# Side-chain substitutions in a nanobody against YtxJ

The target is the bacillithiol system protein YtxJ from unclassified Bacteroidota.

Target sequence: MKWIEINNTRELEQFLANADKTQPLIIFKHSTRCSVSRMSKQLFEGEWKNDKEVYLINVVENRETSNSVASKFGIQHESPQILVIKNGRCIYDASHSMIDANTVSGYM

Starting nanobody, numbered sequentially rather than by an antibody scheme: QVQLQESGGGLVQAGGSLRLSCAASGNVSGIAVMGWYRQAPGKERELVASILNGDNIDYADSVKGRFTISRDNAKNTVYLQMNSLKPEDTAVYYCAALSRRYLDYSSPRKIYYFYWGQGTQVTVSS

Backbone model:
């Protein structure tokens, strides 16, 4: 599995602009200060059976970027949280105990 | 319902070693990740190490190279070998498990619950 870090709002805009909008773009929001979030990310990573890369936002270090995702797609911010973006809109999101790699794979 | 029982804590001199064990019982077939957290007085609980399987292990930076996590799936037990112990490793160590449960037979939807042990004290004297 490959993580691609989004480190600022400029990178977020570049990734969204360069993506094939007919394909899903997947964003995982992660808190490095929330120890529960680390096990959740580890589980997602271990159960992800795709070659598709997943974008990663560290919400502690990149709060502005994380908030920009929430406002751009109209999805309340959570961490941990996963979002599936397709055709310019969020078609699926899940937070905390509801994050499941198999469910997200179903959008591929 | 997963029950977690820790053992192996105690007092040790700096530079010494301890091995923690945590046995899981109850509905163990759903357990996906097992691991260790620690909490020192006045600090937040933090991840020490967690293991999904033999090749998927996460360590806190402060313990890399000193601590080794391992898992015996036949015994539903996770171990933490702690070497080169330092006074800053002093904390209550908690076993944790992340277990999956299915919401619906007609759908592969799952939710994940955290379970915690009661903790075991590790004290490293200088």
């Amino acid at each position: 599995m490959k993580w691609i870090e989004i480190n600022n709002t400029r990178e977020l805009e570049q990734f969204l602009a360069n993506a094939d909008k007919t394909q899903p773009l997947i964003i995982f929001k992660h808190s490095t200060r929330c120890s529960v979030s680390r096990m959740s990310k580890q589980l997602f990573e271990g159960e992800w059976k795709n070659d598709k890369e997943v974008y990663l936002i560290n919400v502690v270090e990149n709060r502005e970027t994380s908030n920009s995702v929430a406002s751009k797609f109209g999805i309340q911010h959570e961490s941990p949280q996963i979002l599936v973006i397709k055709n310019g809109r969020c078609i699926y999101d899940a937070s905390h105990s509801m994050i499941d790699a198999n469910t997200v794979s179903g959008y591929m | 319902q997963v029950q977690l029982q820790e053992s192996g804590g105690g007092l040790v001199q700096a530079g010494g070693s301890l091995r923690l064990s945590c046995a899981a019982s109850g509905n163990v077939s759903g357990i996906a990740v097992m691991g260790w957290y620690r909490q020192a007085p006045g600090k937040e609980r933090e991840l020490v190490a967690s293991i999904l399987n033999g090749d998927n292990i996460d360590y806190a930076d402060s313990v890399k190279g000193r601590f080794t996590i391992s898992r015996d799936n036949a015994k539903n037990t996770v171990y933490l070998q702690m070497n080169s112990l330092k006074p800053e490793d002093t904390a209550v160590y908690y076993c944790a498990a992340l277990s999956r449960r299915y919401l619906d037979y007609s759908s592969p939807r799952k939710i994940y619950y955290f379970y915690w042990g009661q903790g075991t004290q590790v004290t490293v004297s200088s």

All structures and binding outcomes here are predictions, with no affinity measurements behind them.

## The helical face around target Met39

The first design changes the nanobody by p.Val33Tyr + p.Leu98Trp. Val33 in CDR1 and Leu98 in CDR3 both rest against target Met39 and Leu43. The pair is expected to reduce affinity greatly, so the starting sequence remains the running best. No reliable complex emerges; two large rings may overcrowd a patch that suits smaller aliphatic side chains.

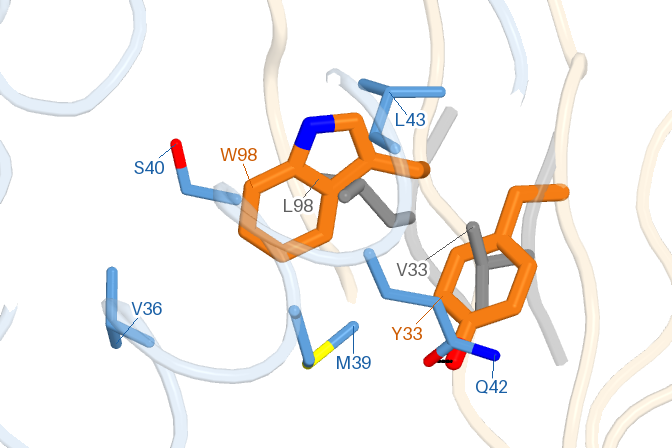
Close-up of p.Val33Tyr + p.Leu98Trp near target Met39 and Leu43, with old side chains gray, new ones orange and target residues blue. These views use one predicted model apiece and draw its polar contacts as dashes; the text follows the consensus of the predictions, so the two can differ.

Next comes p.Ser50Gln + p.Ile111Pro. Ser50 in CDR2 touches target Met39 and hydrogen-bonds to Gln42, while Ile111 in CDR3 lies against target Met98. This design is predicted to strengthen binding and becomes the running best. Gln50 keeps its predecessor's contacts and reaches target Arg38, hydrogen-bonding to its backbone; Pro111 meets target Ser97. The longer amide and a stiffer loop could both help, even though binder Asp58 loses its salt bridge to Arg38.

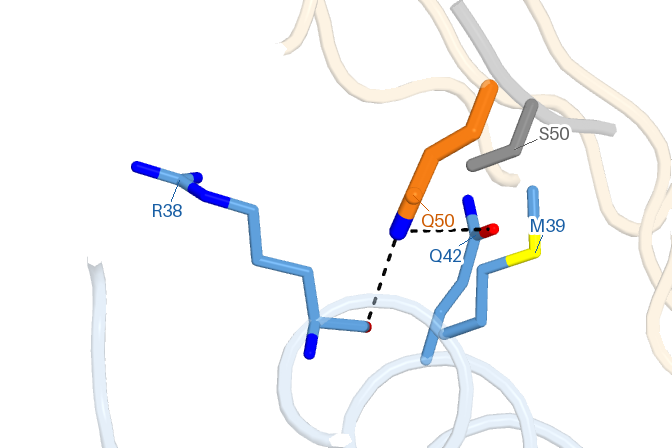
Close-up of p.Ser50Gln with target Arg38, Met39 and Gln42.

The design p.Gln50Glu + p.Arg109Trp alters that new glutamine and a CDR3 arginine now touching target Met98. Binding is predicted to weaken sharply, and neither substitution is kept. The model finds no dependable pose. Glutamate cannot donate a hydrogen bond to a backbone carbonyl as glutamine can, though the bulky tryptophan could also be responsible.

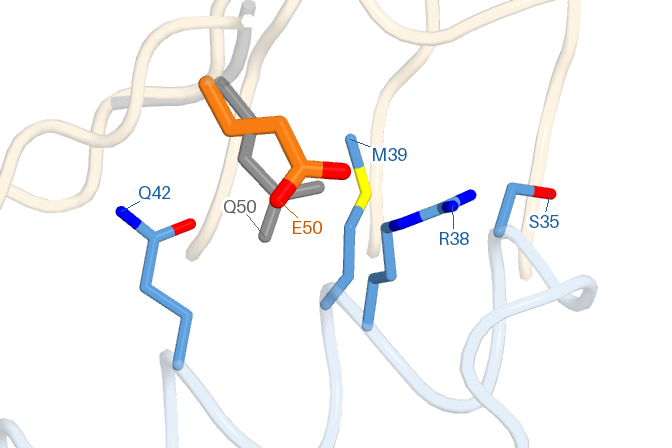
Close-up of p.Gln50Glu with target Ser35, Arg38, Met39 and Gln42.

In p.Gln50Ser + p.Tyr112Leu + p.Phe114Gln, position 50 reverts and two CDR3 rings are replaced. Tyr112 hydrogen-bonds to target Ser40, His96 and Ser97; Phe114 covers target Ser35, Val36 and Met39. The combination is expected to reduce affinity and is set aside. Leu112 keeps the backbone bond to Ser97, and Gln114 hydrogen-bonds to Ser35, but neither Ser50 nor Gln114 packs against Met39. Leaving that methionine less covered is a plausible cost.

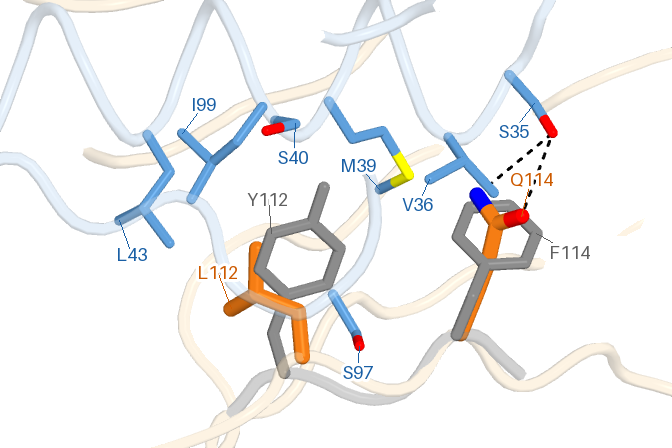
Close-up of p.Tyr112Leu + p.Phe114Gln with target Val36, Met39, Ser40 and Ser97.

On its own, p.Val33Leu lengthens the side chain facing target Met39 and Leu43. Predicted affinity is essentially unchanged, so the running best keeps valine. Leu33 holds on to Met39 and trades Leu43 for target Gln42, suggesting room for a modestly larger aliphatic group but no net benefit.

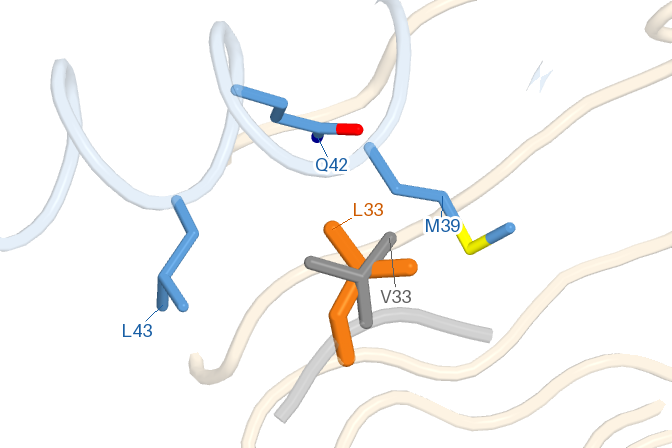
Close-up of p.Val33Leu with target Met39, Gln42 and Leu43.

## The CDR loops along the target's helix and Ser97 loop

The design p.Leu52Tyr + p.Tyr112Thr replaces a CDR2 leucine lying against target Gln42 and Gly46, along with the tyrosine that bonds to target Ser40, His96 and Ser97. A large drop in affinity is expected, and the running best stands. With no trustworthy pose, the cause stays open: a ring at 52 may fit poorly against the helix, or shortening 112 may remove support.

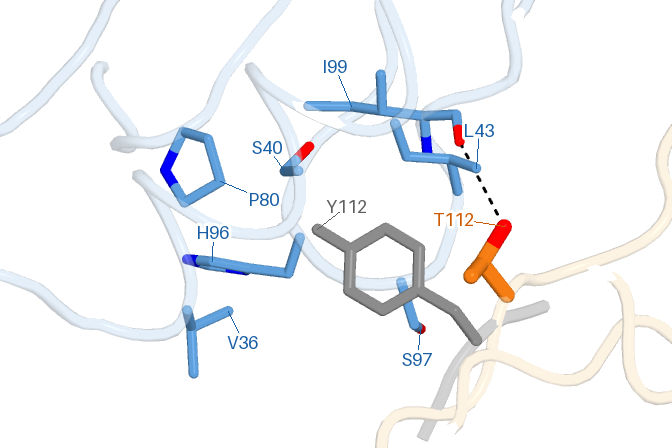
Close-up of p.Tyr112Thr with target Ser40, Leu43, His96 and Ser97.

With p.Phe114Tyr, a hydroxyl is added to the ring covering target Ser35, Val36 and Met39. This is predicted to weaken binding, so phenylalanine stays. Tyr114 hydrogen-bonds to target Ser40 and the His96 backbone, while binder Tyr112 loses its own bond to Ser40. The hydroxyl seems to compete for an existing partner, and burying it probably costs favorable contact with water.

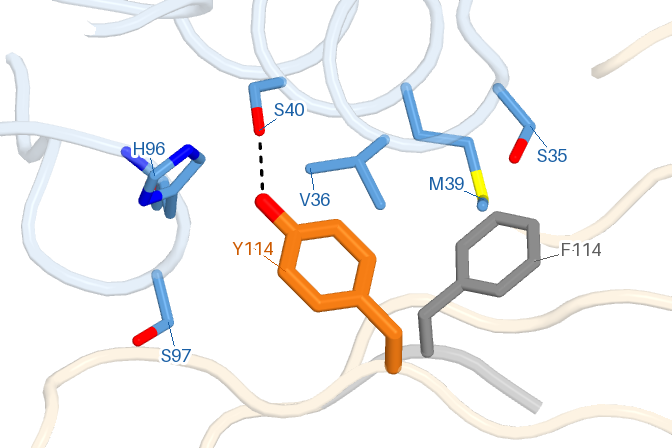
Close-up of p.Phe114Tyr with target Val36, Met39, Ser40 and His96.

The pair p.Pro111Gln + p.Phe114His changes the proline beside target Ser97 and the same phenyl ring over Val36 and Met39. It is expected to reduce affinity severely and is dropped. The complex cannot be modelled with confidence. Glutamine may loosen the loop, while histidine offers a smaller, more polar ring to a hydrophobic surface.

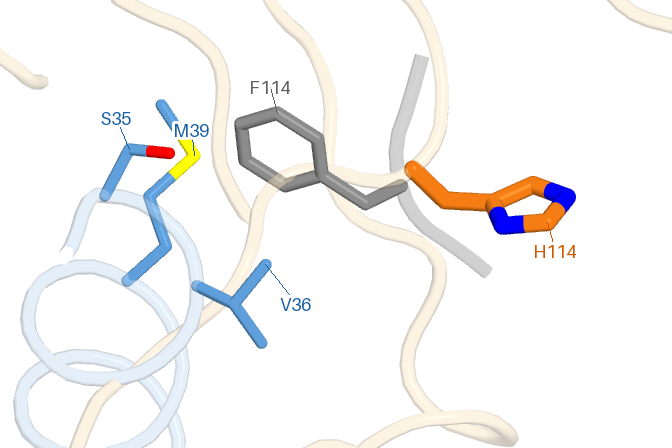
Close-up of p.Phe114His, laid onto the earlier design's pose, with target Ser35, Val36 and Met39.

The design p.Ala32Ser + p.Val33Ile + p.Phe114Thr combines CDR1 and CDR3 changes. Ala32 only grazes target Leu43, Val33 contacts Met39 and Leu43, and Phe114 lies over Val36 and Met39. Much weaker binding is predicted, leaving the running best in place. No credible pose results. Losing the phenyl ring is a reasonable suspect, but the CDR1 substitutions cannot be cleared.

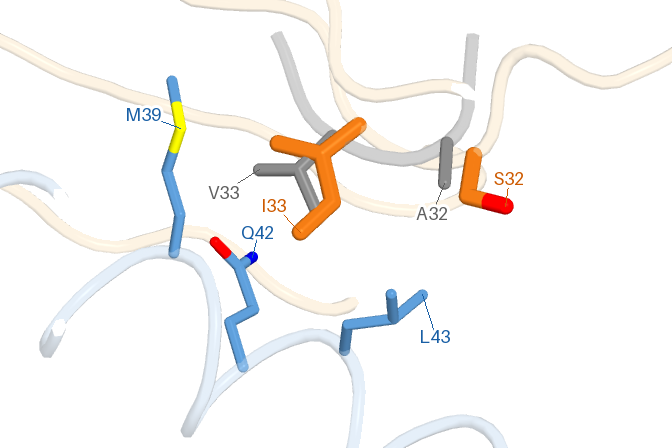
Close-up of p.Ala32Ser + p.Val33Ile with target Met39, Gln42 and Leu43.

The substitution p.Tyr102Gly removes a CDR3 side chain that has no stable contact with the target. It is expected to enhance affinity, and Gly102 joins the running best. Glycine makes no contact either, but binder Asp58 regains its salt bridge to target Arg38 and binder Tyr112 meets target Leu43, while some other CDR3 contacts lapse. The effect appears indirect, perhaps through the loop's freedom to settle differently.

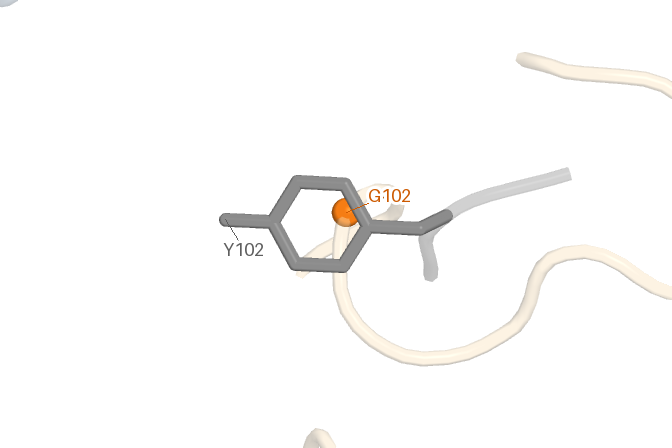
Close-up of p.Tyr102Gly, with no target residue near enough to be drawn.

In p.Gln50Ser + p.Pro111Ala + p.Tyr112Leu, three contacting residues shrink. Gln50 spans target Arg38, Met39 and Gln42; Pro111 sits against target Ser97 and Met98; Tyr112 bonds to target Ser40 and His96. Affinity is expected to fall, and the design is not adopted. Ser50 no longer reaches Arg38, Ala111 only brushes its neighbors, and Leu112 lacks the tyrosine's side-chain hydrogen bonds. Any of these losses could contribute.

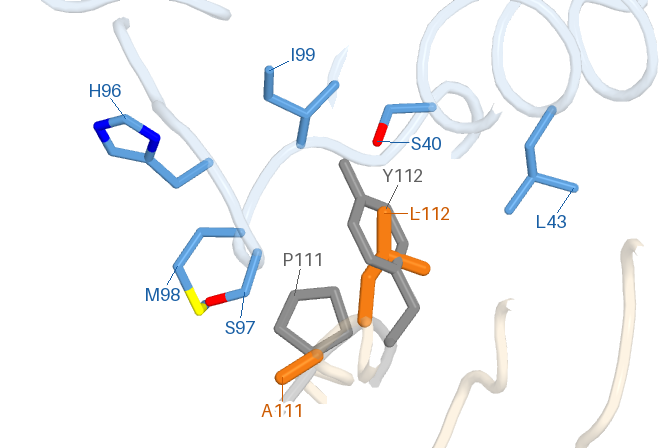
Close-up of p.Pro111Ala + p.Tyr112Leu with target Ser40, His96, Ser97 and Met98.

The design p.Ala32Ile + p.Leu52Ile places isoleucines where alanine skims target Leu43 and leucine meets target Gln42. The prediction is a major weakening of binding, so both are discarded. No convincing pose is available to explain it. Isoleucine branches close to the backbone and may be awkward at either site.

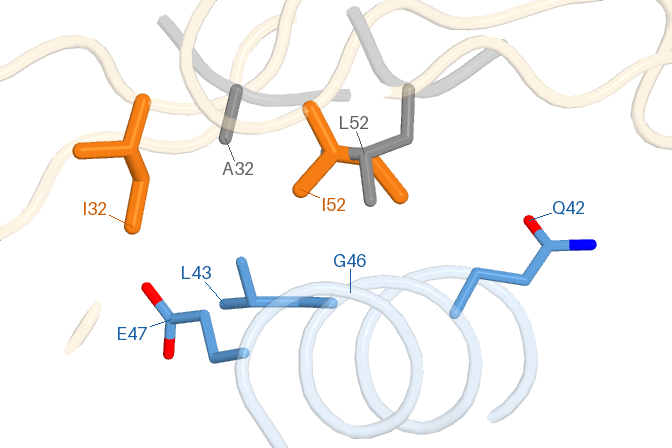
Close-up of p.Ala32Ile + p.Leu52Ile with target Gln42, Leu43, Gly46 and Glu47.

Next is p.Gly30Ser + p.Pro111Val + p.Phe114Gln. Gly30 in CDR1 makes no lasting contact, Pro111 touches target Ser97 and Met98, and Phe114 touches target Val36 and Met39. These substitutions are expected to reduce affinity markedly and are not retained. The nanobody docks differently: Val111 moves onto target Ser35, Val36 and Met39, while Ser30 and Gln114 have no stable partners. Valine may be filling the hydrophobic site that phenylalanine vacates.

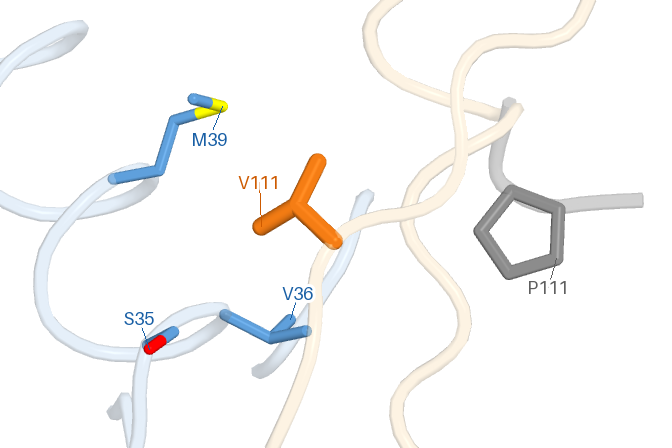
Close-up of p.Pro111Val, with the old binder laid onto the new pose, beside target Ser35, Val36 and Met39.

The design p.Leu52Ile + p.Phe114Leu keeps both positions hydrophobic, one facing target Gln42 and the other Val36 and Met39. It is predicted to weaken binding substantially, and the running best is unchanged. Ile52 still touches Gln42, but Leu114 reaches only Val36, and binder Gln50 loses its packing against target Arg38. Shape seems to matter beyond hydrophobicity, although the two substitutions cannot be separated.

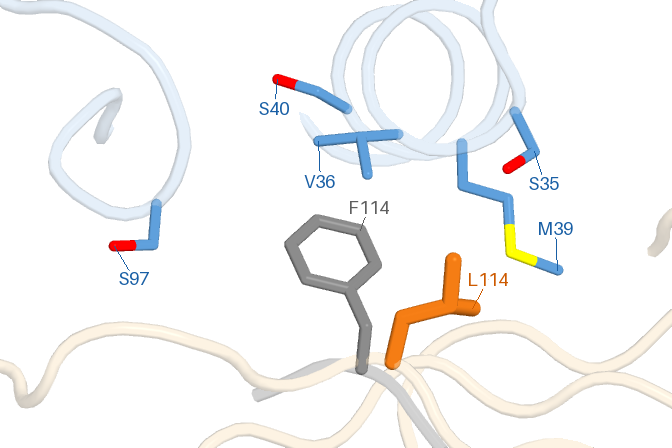
Close-up of p.Phe114Leu with target Ser35, Val36 and Met39.

## CDR3 and CDR2 around the edges of the interface

In p.Asp104Arg + p.Ser107Gly + p.Tyr112Thr, the first two CDR3 residues have no persistent target contacts, whereas Tyr112 engages target Ser40, Leu43, His96 and Ser97. Stronger binding is predicted, and all three substitutions enter the running best. Arg104 and Gly107 remain out of contact. Thr112 hydrogen-bonds to the Ser97 backbone, and binder Arg100 engages target Ile99 and Asp100, while the Asp58 salt bridge disappears. No single substitution can take the credit, but the tyrosine is evidently dispensable here. That points toward Leu52Tyr in the earlier pairing with Thr112, although the background differs.

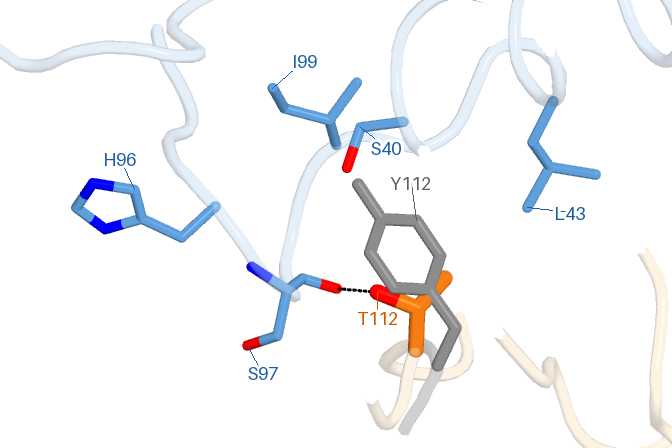
Close-up of p.Tyr112Thr with target Ser40, Leu43, His96 and Ser97.

The pair p.Gly54Pro + p.Tyr113Glu changes a CDR2 and a CDR3 residue, neither in steady contact with the target. It is expected to enhance affinity and becomes the running best. The new residues also stay out of contact, so the interface offers no direct explanation. Proline might preorganize CDR2, but that is conjecture.

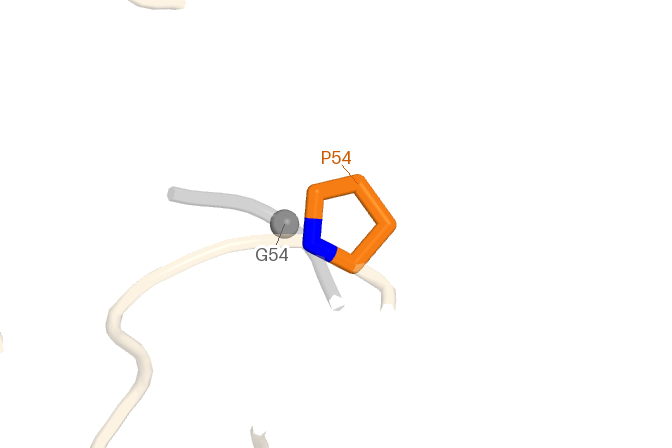
Close-up of p.Gly54Pro, with no target residue close enough to show.

The substitution p.Leu52Thr puts a smaller, polar residue where leucine leans on target Gln42. A steep loss of affinity is predicted, so leucine is retained. Thr52 still touches Gln42 and binder Asp58 recovers its salt bridge, but binder Asn56 loses a hydrogen bond to target Glu45. Threonine, like isoleucine, branches near the backbone, suggesting that leucine's particular shape supports CDR2.

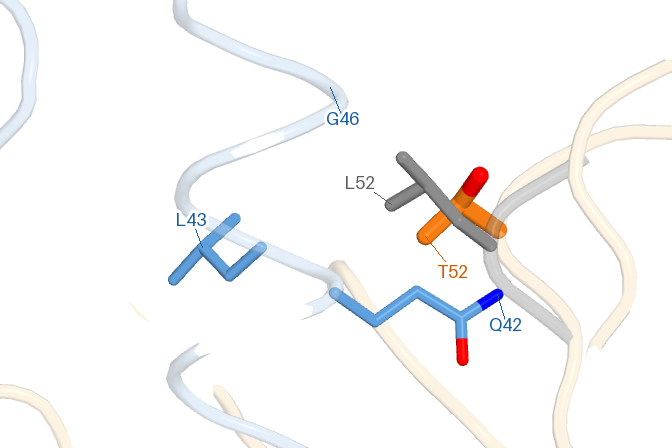
Close-up of p.Leu52Thr with target Gln42, Leu43 and Gly46.

## The interface as a whole

The overall best design carries p.Ser50Gln + p.Gly54Pro + p.Tyr102Gly + p.Asp104Arg + p.Ser107Gly + p.Ile111Pro + p.Tyr112Thr + p.Tyr113Glu. It has a confidently modelled interface and is predicted to bind far more strongly than the start.

Its sequence: QVQLQESGGGLVQAGGSLRLSCAASGNVSGIAVMGWYRQAPGKERELVAQILNPDNIDYADSVKGRFTISRDNAKNTVYLQMNSLKPEDTAVYYCAALSRRGLRYSGPRKPTEFYWGQGTQVTVSS

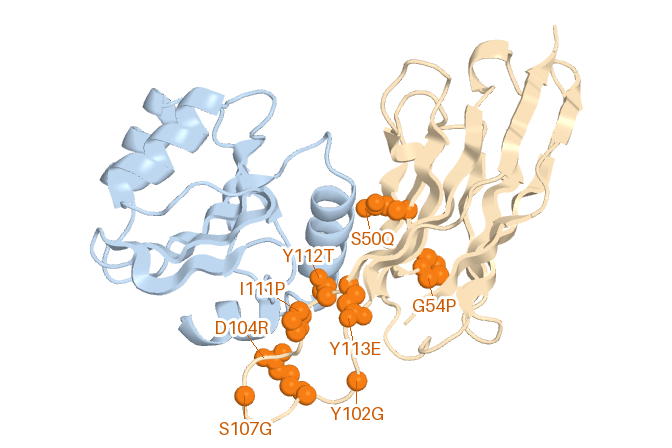
The whole final complex, with the target pale blue, the binder pale orange and side chains that differ from the start as orange spheres.

The predictions favor covering the target's hydrophobic Val36, Met39 and Leu43 with aliphatic side chains at binder positions 33 and 98 and phenylalanine at 114. Around target Arg38, Gln42 and Glu45, they favor the neutral amides Gln50 and Asn56, with Leu52 alongside. Binder Pro111 and Thr112 meet the target's Ser97 loop, where backbone hydrogen bonding appears more important than a large side chain. Binder Arg100 and Arg109 supply positive charge to target Glu47. Loop positions outside the contact surface are worth varying too, as Gly102 shows.

The predictions disfavor paired bulky rings at 33 and 98, and every design that replaces Leu52 or Phe114. Only threonine at 52 and tyrosine at 114 are tested alone, so the case against the other replacements is less certain. Here, an extra hydrogen bond or salt bridge is no reason to give up a side chain that already fits.